Designing a minibinder against a Rhodopirellula DUF7674 protein

The binder covers a mostly helical surface of a DUF7674 domain-containing protein from Rhodopirellula, where aromatic and aliphatic side chains lie among charged ones. The binder has 72 residues and meets the target chiefly through its first and third helices. Every structure and outcome described here is a computational prediction, not a measurement.

Target sequence: MLERFPDLAAEFEGESAKMRVHIAFSRFYHATQNAIDDGDNELVKAYFQMADRLLANAHPEMRSLFHVVFVEHLKFDDGRKSRSWALGQLSARLRNEFASSLGCSEEVRAKLD

Starting binder, the first running best: MSEELKKEIAELLAMLADGRYSYEEIAEVIKRRIKAAGNDKRRRRVLEPFLAAVEGFVEHERYEEEKRKKLN

The predicted pose of the binder on its target:
């Protein structure tokens, strides 16, 4: 079917590619949040540096996807010391991105200021 | 985290910052390092998310390139 309709095949591949990007960023999100929750301070720093570099290089569409899949879902506000420490480790770029996200509660926003 | 793994991570971050390497090239380096880790589960667990993040950029760049070809 798709081989006979090139425009439809290209559209299907485009949706598949977006899904693969989403899955990839979701894997990175889960690893980062696990490192935060485990208190693996050196790994948290490494992943935040990776995220910072990815945001620095991201075109607008990529930045938007990374925002909704990774940045917005970071959790800092359940009273855990590991999460409080990680909030303080955000780079300036990550901090600004998170502060503008739907994941940043008013309580956490106040700690960033 | 071992000092060797810390060095590996620093090198990967430097490659990203350098700008001389495509995301595909960086992904290939990470894949080789994961393969070289063999049964070292800790190195694999640490490096696999780095690979995932870079592969997301590779996939998005391929998508954008294919989209531009259709416009041209």
């Amino acid at each position: 079917m798709l081989e006979r309709f090139p425009d439809l095949a290209a559209e299907f591949e485009g949706e598949s590619a977006k899904m693969r990007v989403h899955i990839a960023f979701s894997r990175f999100y889960h690893a980062t949040q696990n490192a935060i929750d485990d208190g693996d301070n050196e790994l948290v720093k490494a992943y935040f540096q990776m995220a910072d570099r990815l945001l620095a290089n991201a075109h607008p569409e990529m930045r938007s996807l990374f925002h909704v899949v990774f940045v917005e879902h970071l959790k800092f506000d359940d009273g855990r010391k590991s999460r409080s420490w990680a909030l303080g480790q955000l780079s300036a770029r990550l901090r600004n991105e998170f502060a503008s996200s739907l994941g940043c509660s008013e309580e956490v926003r106040a700690k960033l200021d | 985290m071992s000092e060797e793994l810390k060095k590996e991570i620093a090198e990967l971050l430097a490659m990203l910052a350098d700008g001389r390497y495509s995301y595909e090239e960086i992904a290939e380096v990470i894949k080789r390092r994961i393969k070289a880790a063999g049964n070292d589960k800790r190195r694999r667990r640490v490096l696999e998310p780095f690979l995932a993040a870079v592969e997301g950029f590779v996939e998005h760049e391929r998508y954008e390139e294919e989209k531009r070809k259709k416009l041209n």

1. The first round combines p.Leu16Tyr, p.Phe50His and p.Gly56Leu. Leu16 rests on target Met50 and Arg53, Phe50 on target Ala46, Tyr47 and Met50, and Gly56 only grazes the surface. Binding is predicted to diminish sharply, and the starting design stays. Leu56 reaches target Val21, Ala24 and Phe25, but His50 loses target Ala46 and Tyr47, and binder Val46 loses its backbone hydrogen bond to that tyrosine. The added bulk may unseat the third helix.

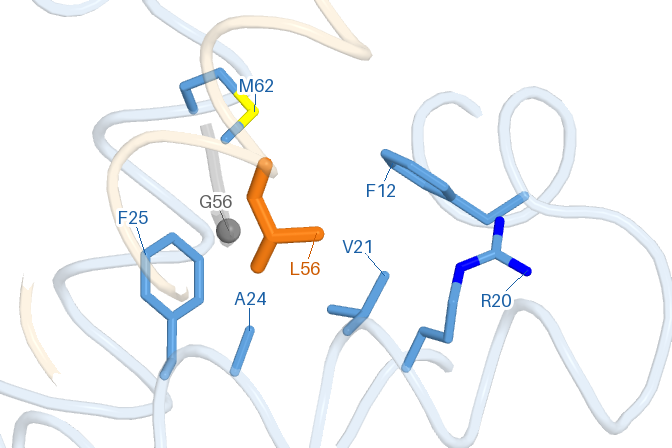
p.Gly56Leu beside target Val21, Ala24 and Phe25, with the old residue gray, the new one orange and the target blue. These views use one predicted model apiece and draw its polar contacts as dashes; the text follows the consensus of the predictions, so the two can differ.

2. Next come p.Phe57Glu and p.Glu59Asp. Phe57 lies against target Phe25, Leu54, Ala58 and Met62, while Glu59 forms a salt bridge with target Arg20. The pair is predicted to diminish binding and is dropped. Asp59 keeps the bridge, but Glu57 loses target Phe25 and Ala58. A carboxylate in this greasy patch is the likelier problem, since burying charge is costly.

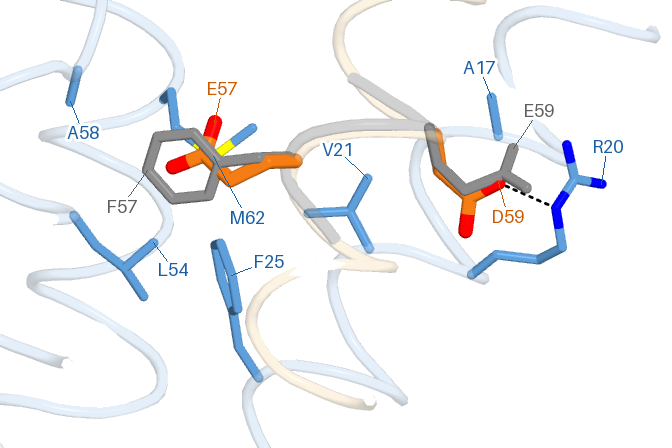
p.Phe57Glu and p.Glu59Asp with target Arg20, Phe25, Leu54 and Met62.

3. With p.Pro49Trp and p.Gly56Ile, two small residues grow. Pro49 sits against target Ala31 and Tyr47, and Gly56 hardly meets the target. Predicted binding diminishes greatly, so neither is kept. Trp49 spreads onto target Phe28, Met50 and Ala51 and hydrogen-bonds to target Thr32, while Ile56 reaches target Phe25 and Leu65. However, the binder shifts and its Lys6 loses the salt bridge to target Glu42, suggesting that the new contacts come at the expense of overall fit.

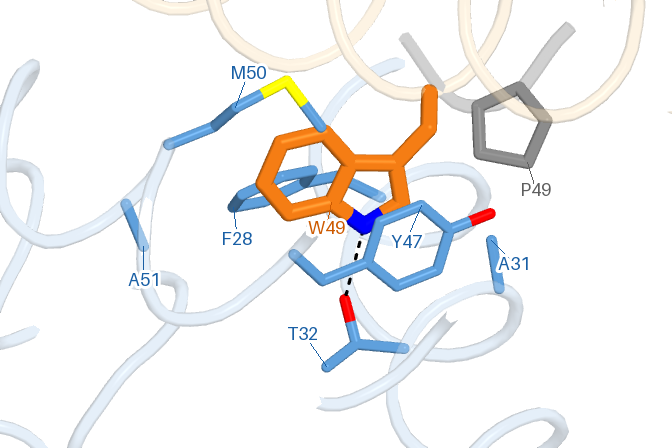
p.Pro49Trp among target Phe28, Ala31, Thr32 and Tyr47.

4. This round tests p.Phe50Trp, p.Ala53Met and p.Glu64Tyr. Phe50 covers target Ala46, Tyr47 and Met50, Ala53 touches target Phe28, and Glu64 sits near the like charge of target Glu61. Predicted binding is essentially unchanged, and the running best stands. Trp50 keeps the same partners, Met53 extends to target Phe25, Leu54 and Phe66, and Tyr64 meets target His59. Binder Val46 loses its hold on target Leu43 and Tyr47, perhaps cancelling those gains.

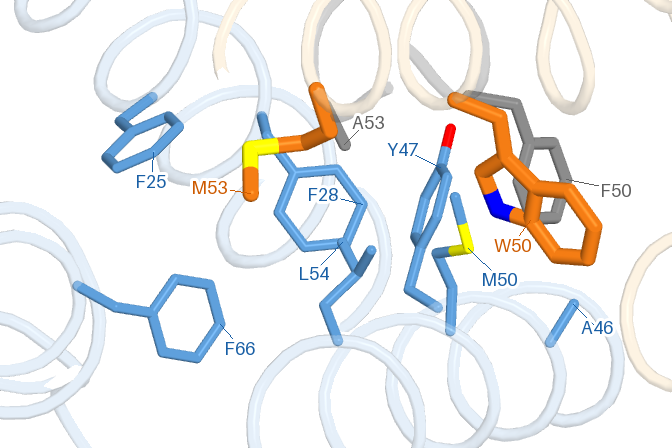
p.Ala53Met and p.Phe50Trp with target Phe25, Phe28, Tyr47 and Met50.

5. The mutations are p.Arg45Met and p.Tyr63Phe. Arg45 just brushes target Tyr47, and Tyr63 lies over target Gly14, Ala17 and Lys18. They make no appreciable difference to predicted binding and are not adopted. Met45 remains peripheral, and Phe63 keeps target Gly14 and Ala17, so the hydroxyl and the lysine contact look dispensable.

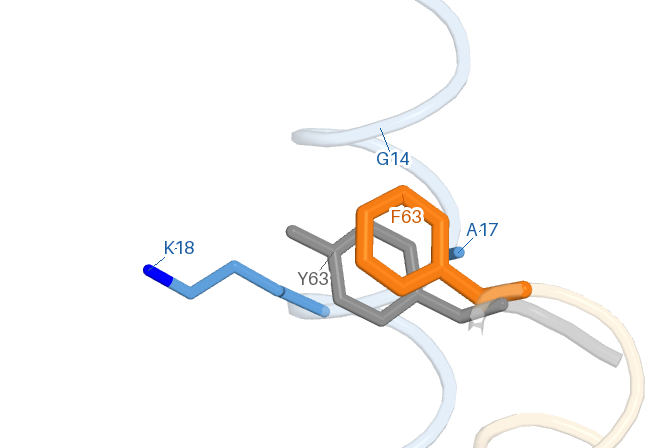
p.Tyr63Phe over target Gly14, Ala17 and Lys18.

6. Here p.Leu16Phe and p.Val46Phe join p.Phe57Ile. Leu16 contacts target Met50 and Arg53, Val46 holds target Leu43 and Tyr47, and Phe57 occupies the patch around target Phe25. The combination is predicted to diminish binding and is set aside. Phe16 trades target Met50 for Leu54, Phe46 lacks the backbone hydrogen bond to target Tyr47, and Ile57 loses target Phe25 and Ala58. All remain hydrophobic, which suggests that shape matters as well.

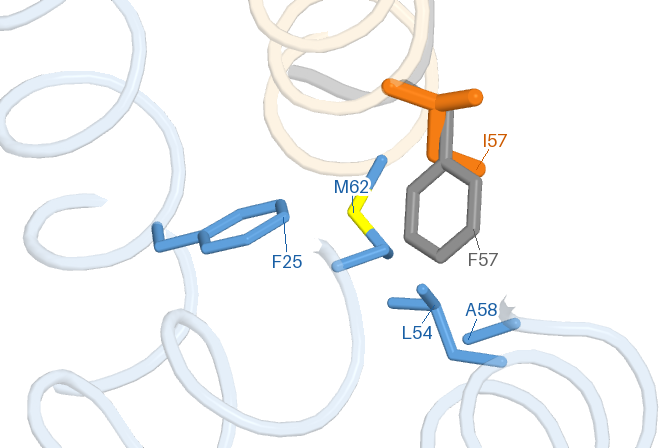
p.Phe57Ile with target Phe25, Leu54, Ala58 and Met62.

7. Rings arrive with p.Met1Tyr and p.Pro49Phe, where Met1 touches target Glu42 and Pro49 touches target Ala31 and Tyr47. A steep fall in binding is predicted, leaving the running best in place. Tyr1 moves to target Leu43. Phe49 keeps only target Ala31, and binder Val46 loses its hydrogen bond to target Tyr47. A large residue at position 49 may pry this end of the helix away.

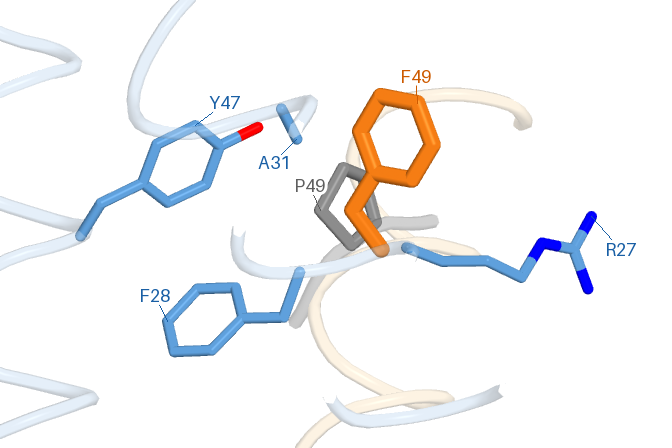
p.Pro49Phe near target Ala31 and Tyr47.

8. This round brings p.Lys6Arg, p.Glu59Tyr and p.His60Tyr. Lys6 and Glu59 form salt bridges with target Glu42 and Arg20 respectively, and His60 leans on target Glu61 and Met62. The set is predicted to boost binding and becomes the running best. Arg6 keeps its bridge and adds packing, Tyr59 gives up its bridge but covers target Arg20 and Val21, and Tyr60 adds contact with target His59 and a hydrogen bond to target Glu61. Tyrosine plausibly suits this mixed polar and nonpolar edge, though the credit cannot be divided.

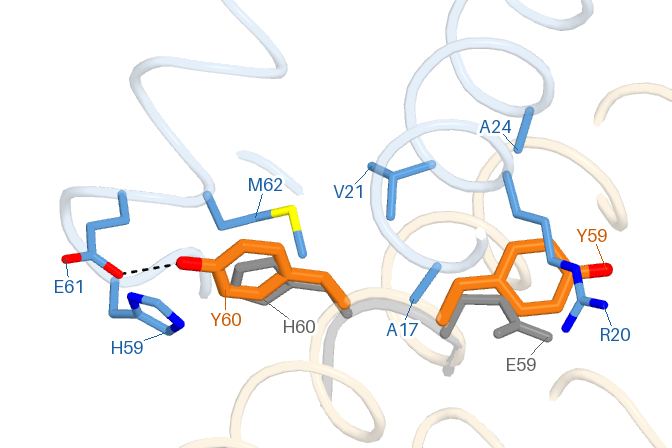
p.His60Tyr and p.Glu59Tyr with target Arg20, Val21, His59 and Glu61.

9. On this new background come p.Phe50Arg, p.Ala52Leu and p.Ala53Val. Phe50 lies on target Ala46, Tyr47 and Met50, Ala52 skims the area of target Arg27, and Ala53 meets target Phe28 and Met50. Predicted binding stays about level, and none is retained. The binder docks differently, with Arg50 bridging to target Asp40, Leu52 on target Arg27, and Val53 on target Phe28 and Tyr47. The result therefore says little about whether arginine fits the original site.

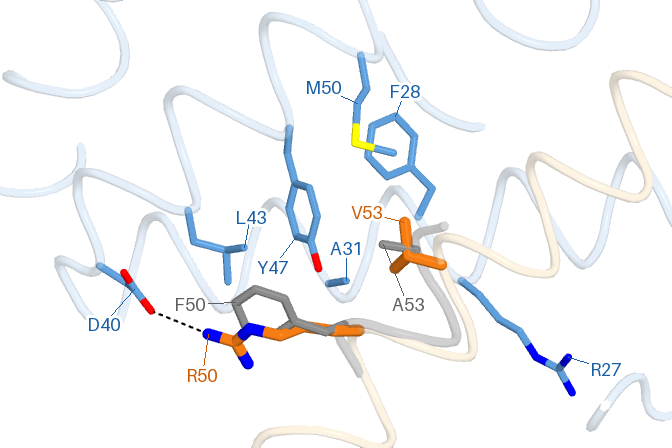
p.Ala53Val and p.Phe50Arg near target Phe28, Asp40 and Tyr47, with the earlier binder superimposed on the new model.

10. Next are p.Arg6Tyr and p.Tyr60Phe. Arg6 pairs with target Glu42, and Tyr60 hydrogen-bonds to target Glu61 while touching target His59 and Met62. These are predicted to diminish binding, so both revert. Tyr6 replaces the salt bridge with a hydrogen bond, and Phe60 gains target Val21 but loses target His59 and its own hydrogen bond. Either polar loss could be responsible.

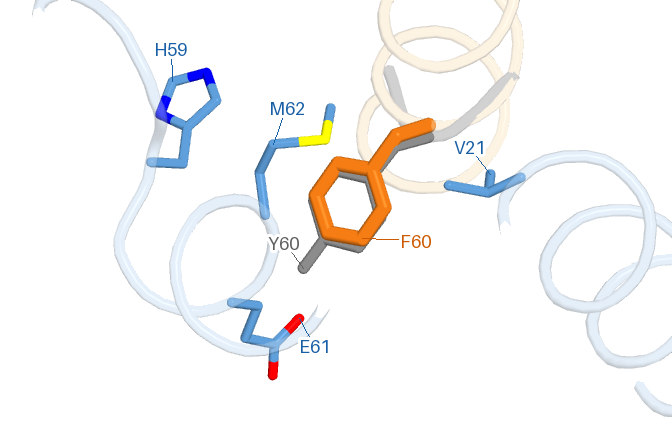
p.Tyr60Phe with target Val21, His59, Glu61 and Met62.

11. Polar groups enter with p.Ala53Ser and p.Phe57His. Ala53 contacts target Phe28 and Met50, and Phe57 contacts target Phe25, Leu54, Ala58 and Met62. Binding is predicted to diminish, and the running best holds. Ser53 keeps its neighbours, but His57 loses target Phe25 and Ala58, as glutamate and isoleucine did. That recurring loss is a plausible cause.

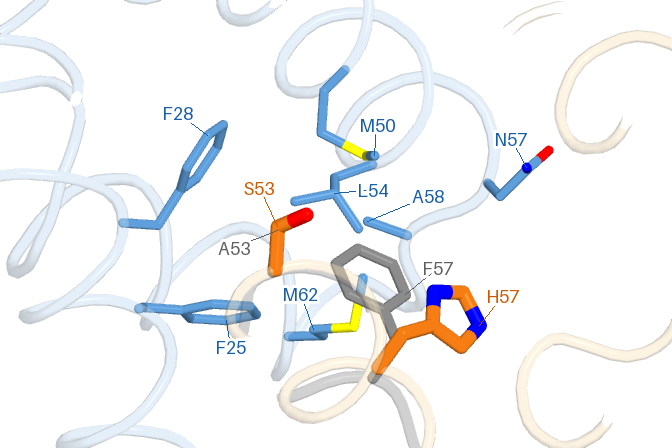
p.Phe57His and p.Ala53Ser with target Phe25, Phe28, Leu54 and Met62.

12. This round pairs p.Leu16Phe with p.Phe50Tyr. Both original residues touch target Met50, with Leu16 also on target Arg53 and Phe50 on target Ala46 and Tyr47. The pair is predicted to diminish binding severely and is discarded. Both replacements keep their partners, and Tyr50 even hydrogen-bonds to the backbone of target Ala46. The contacts do not explain the loss.

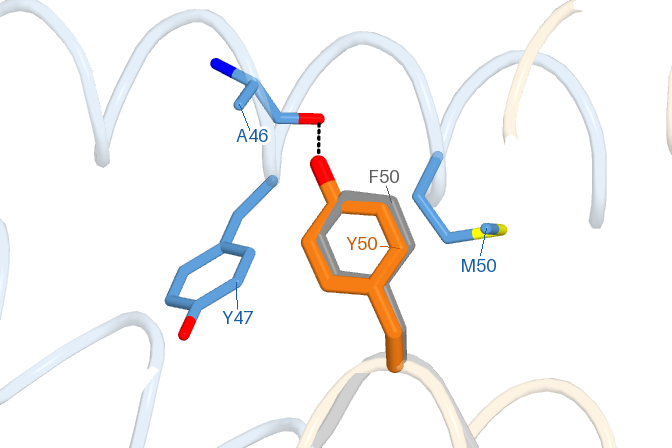
p.Phe50Tyr against target Ala46, Tyr47 and Met50.

13. Now come p.Val46Ala and p.Phe50Met. Val46 touches target Leu43 and makes a backbone hydrogen bond to target Tyr47, while Phe50 spans target Ala46, Tyr47 and Met50. Together they are predicted to boost binding, giving a new running best. Binder Ala46 keeps the hydrogen bond, binder Met50 keeps target Tyr47 and Met50, and binder Lys70 gains a salt bridge to target Glu13. A smaller residue alongside a more flexible one may let the helix settle, though neither mutation is tested alone.

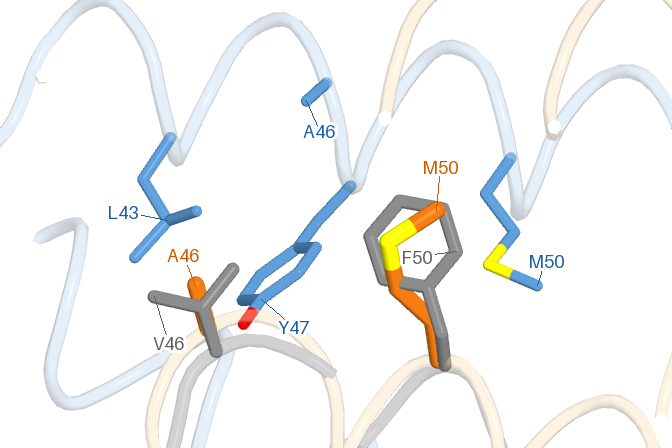
p.Phe50Met and p.Val46Ala with target Leu43, Ala46, Tyr47 and Met50.

14. The mutations here are p.Met1Phe, p.Ala52Met and p.Tyr60Arg. Met1 touches target Glu42 and Leu43, Ala52 touches target Ala24 and Arg27, and Tyr60 hydrogen-bonds to target His59 and Glu61. Predicted binding diminishes, and all are dropped. Phe1 keeps its partners, Met52 loses target Ala24, and Arg60 bridges to target Glu61 but abandons target His59. A salt bridge may not replace tyrosine's blend of packing and hydrogen bonding.

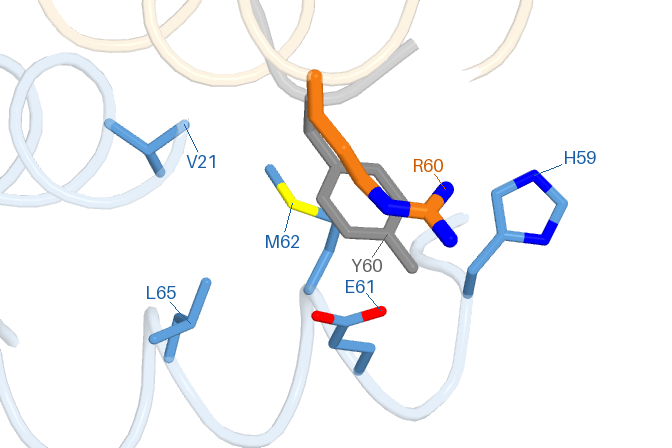
p.Tyr60Arg with target His59, Glu61 and Met62.

15. This time p.Pro49Phe accompanies p.Val54Phe. Pro49 rests on target Ala31 and Tyr47, and Val54 scarcely reaches target Met50. The prediction is for greatly diminished binding, so the running best remains. Phe54 gains target Met50 and Leu54, but Phe49 again loses target Tyr47, as does the backbone of binder Ala46. The same pattern with a different companion mutation points toward position 49.

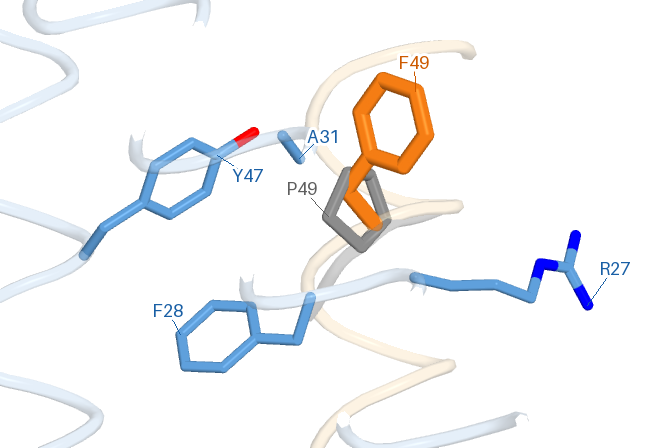
p.Pro49Phe beside target Phe28, Ala31 and Tyr47.

16. The round combines p.Leu16Met, p.Met50Tyr and p.Tyr59Asp. Leu16 lies on target Met50 and Arg53, the binder's Met50 on target Tyr47 and Met50, and Tyr59 on target Arg20 and Val21. They are predicted to diminish binding sharply and are not kept. Met16 and Tyr50 move toward target Leu54, losing target Met50 and Tyr47 respectively. Asp59 bridges to target Arg20 but leaves target Val21. Lost nonpolar packing probably outweighs the restored charge pair.

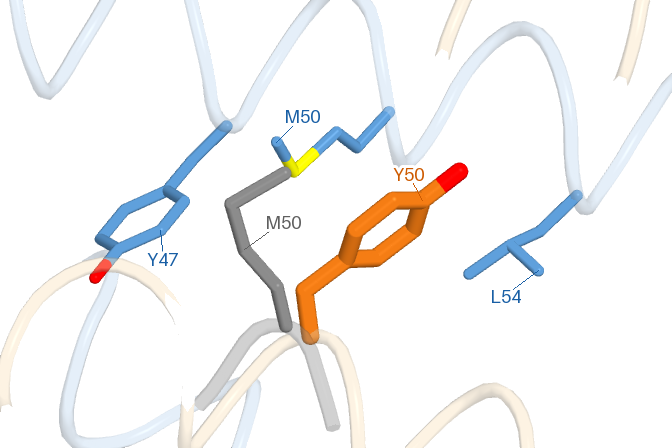
p.Met50Tyr with target Tyr47, Met50 and Leu54.

17. Next, p.Phe57Val is tested with p.Glu64Phe. Phe57 fills the patch around target Phe25, and Glu64 lies near target Glu61. Predicted binding holds roughly steady, and the running best is unchanged. Val57 keeps target Phe25, Leu54 and Met62, while Phe64 removes the like charge but makes little contact. Unlike earlier replacements at position 57, valine retains target Phe25, which may explain the tolerance, although relief of repulsion could mask a cost.

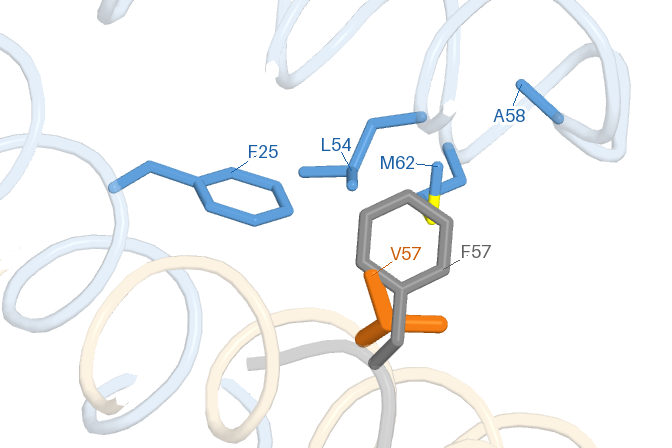
p.Phe57Val with target Phe25, Leu54, Ala58 and Met62.

18. In p.Pro49Gly and p.Glu66Arg, Pro49 starts against target Ala31 and Tyr47, while Glu66 has no consistent partner. Binding is predicted to be much the same, and neither goes forward. Gly49 only skims the target, binder Ala46 and Ala52 pick up target Leu43 and Phe28 respectively, and Arg66 bridges to target Glu13. Position 49 seems to tolerate shrinking much better than growing.

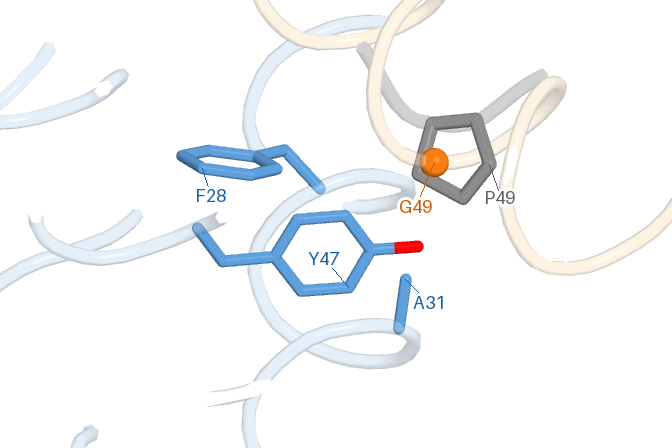
p.Pro49Gly near target Phe28, Ala31 and Tyr47.

19. The mutations are p.Leu13Gln and p.Ala52Val. Leu13 contacts target Gln49 and Met50, and Ala52 contacts target Ala24 and Arg27. The pair is predicted to diminish binding and is left out. Val52 keeps its partners, whereas Gln13 hydrogen-bonds to the backbone of target Ala46 but loses target Met50. An amide is probably a poor substitute for leucine beside that methionine.

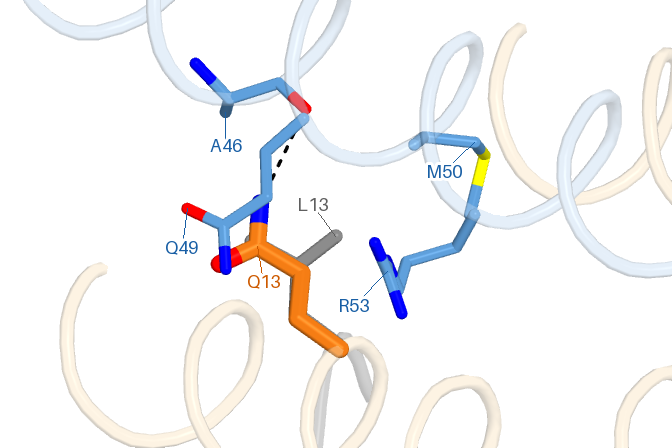
p.Leu13Gln with target Ala46, Gln49 and Met50.

The best design overall comes from round 13 and carries p.Lys6Arg, p.Val46Ala, p.Phe50Met, p.Glu59Tyr and p.His60Tyr. It is predicted to bind better than the starting design, and its interface is modelled with confidence.

Final binder: MSEELRKEIAELLAMLADGRYSYEEIAEVIKRRIKAAGNDKRRRRALEPMLAAVEGFVYYERYEEEKRKKLN

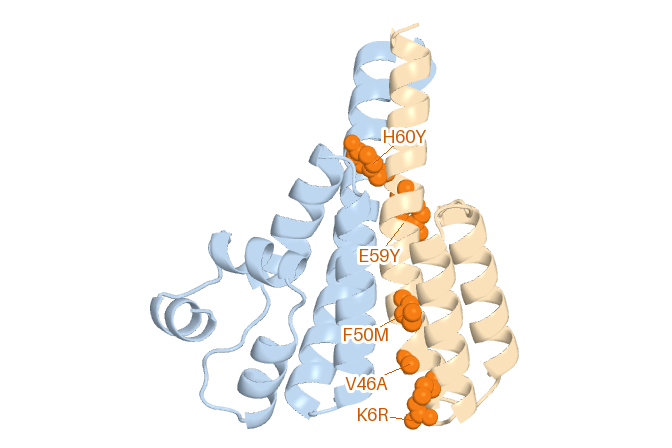
The final complex, with the target pale blue, the binder pale orange and the side chains that differ from the start as orange spheres.

The predictions favor a close-fitting nonpolar centre, though every inference comes from grouped mutations. Binder Leu13, Leu16 and Met50 gather around target Met50, with Ala46 and Pro49 against target Tyr47. Binder position 57 seems to need a hydrophobic side chain that keeps contact with target Phe25, as phenylalanine and valine do. At the edges, the favored set has binder Arg6 pairing with target Glu42, Tyr59 covering target Arg20 and Val21, and Tyr60 hydrogen-bonding to target His59 and Glu61.

The predictions argue against bulk at binder positions 49 and 56 and against polar residues at 13 and 57. Replacing Leu16, or putting histidine or tyrosine at position 50, also accompanies predicted losses, although those changes often occur together and are hard to separate. Extra contacts or salt bridges appear to offer little when they disturb the seating of the third helix.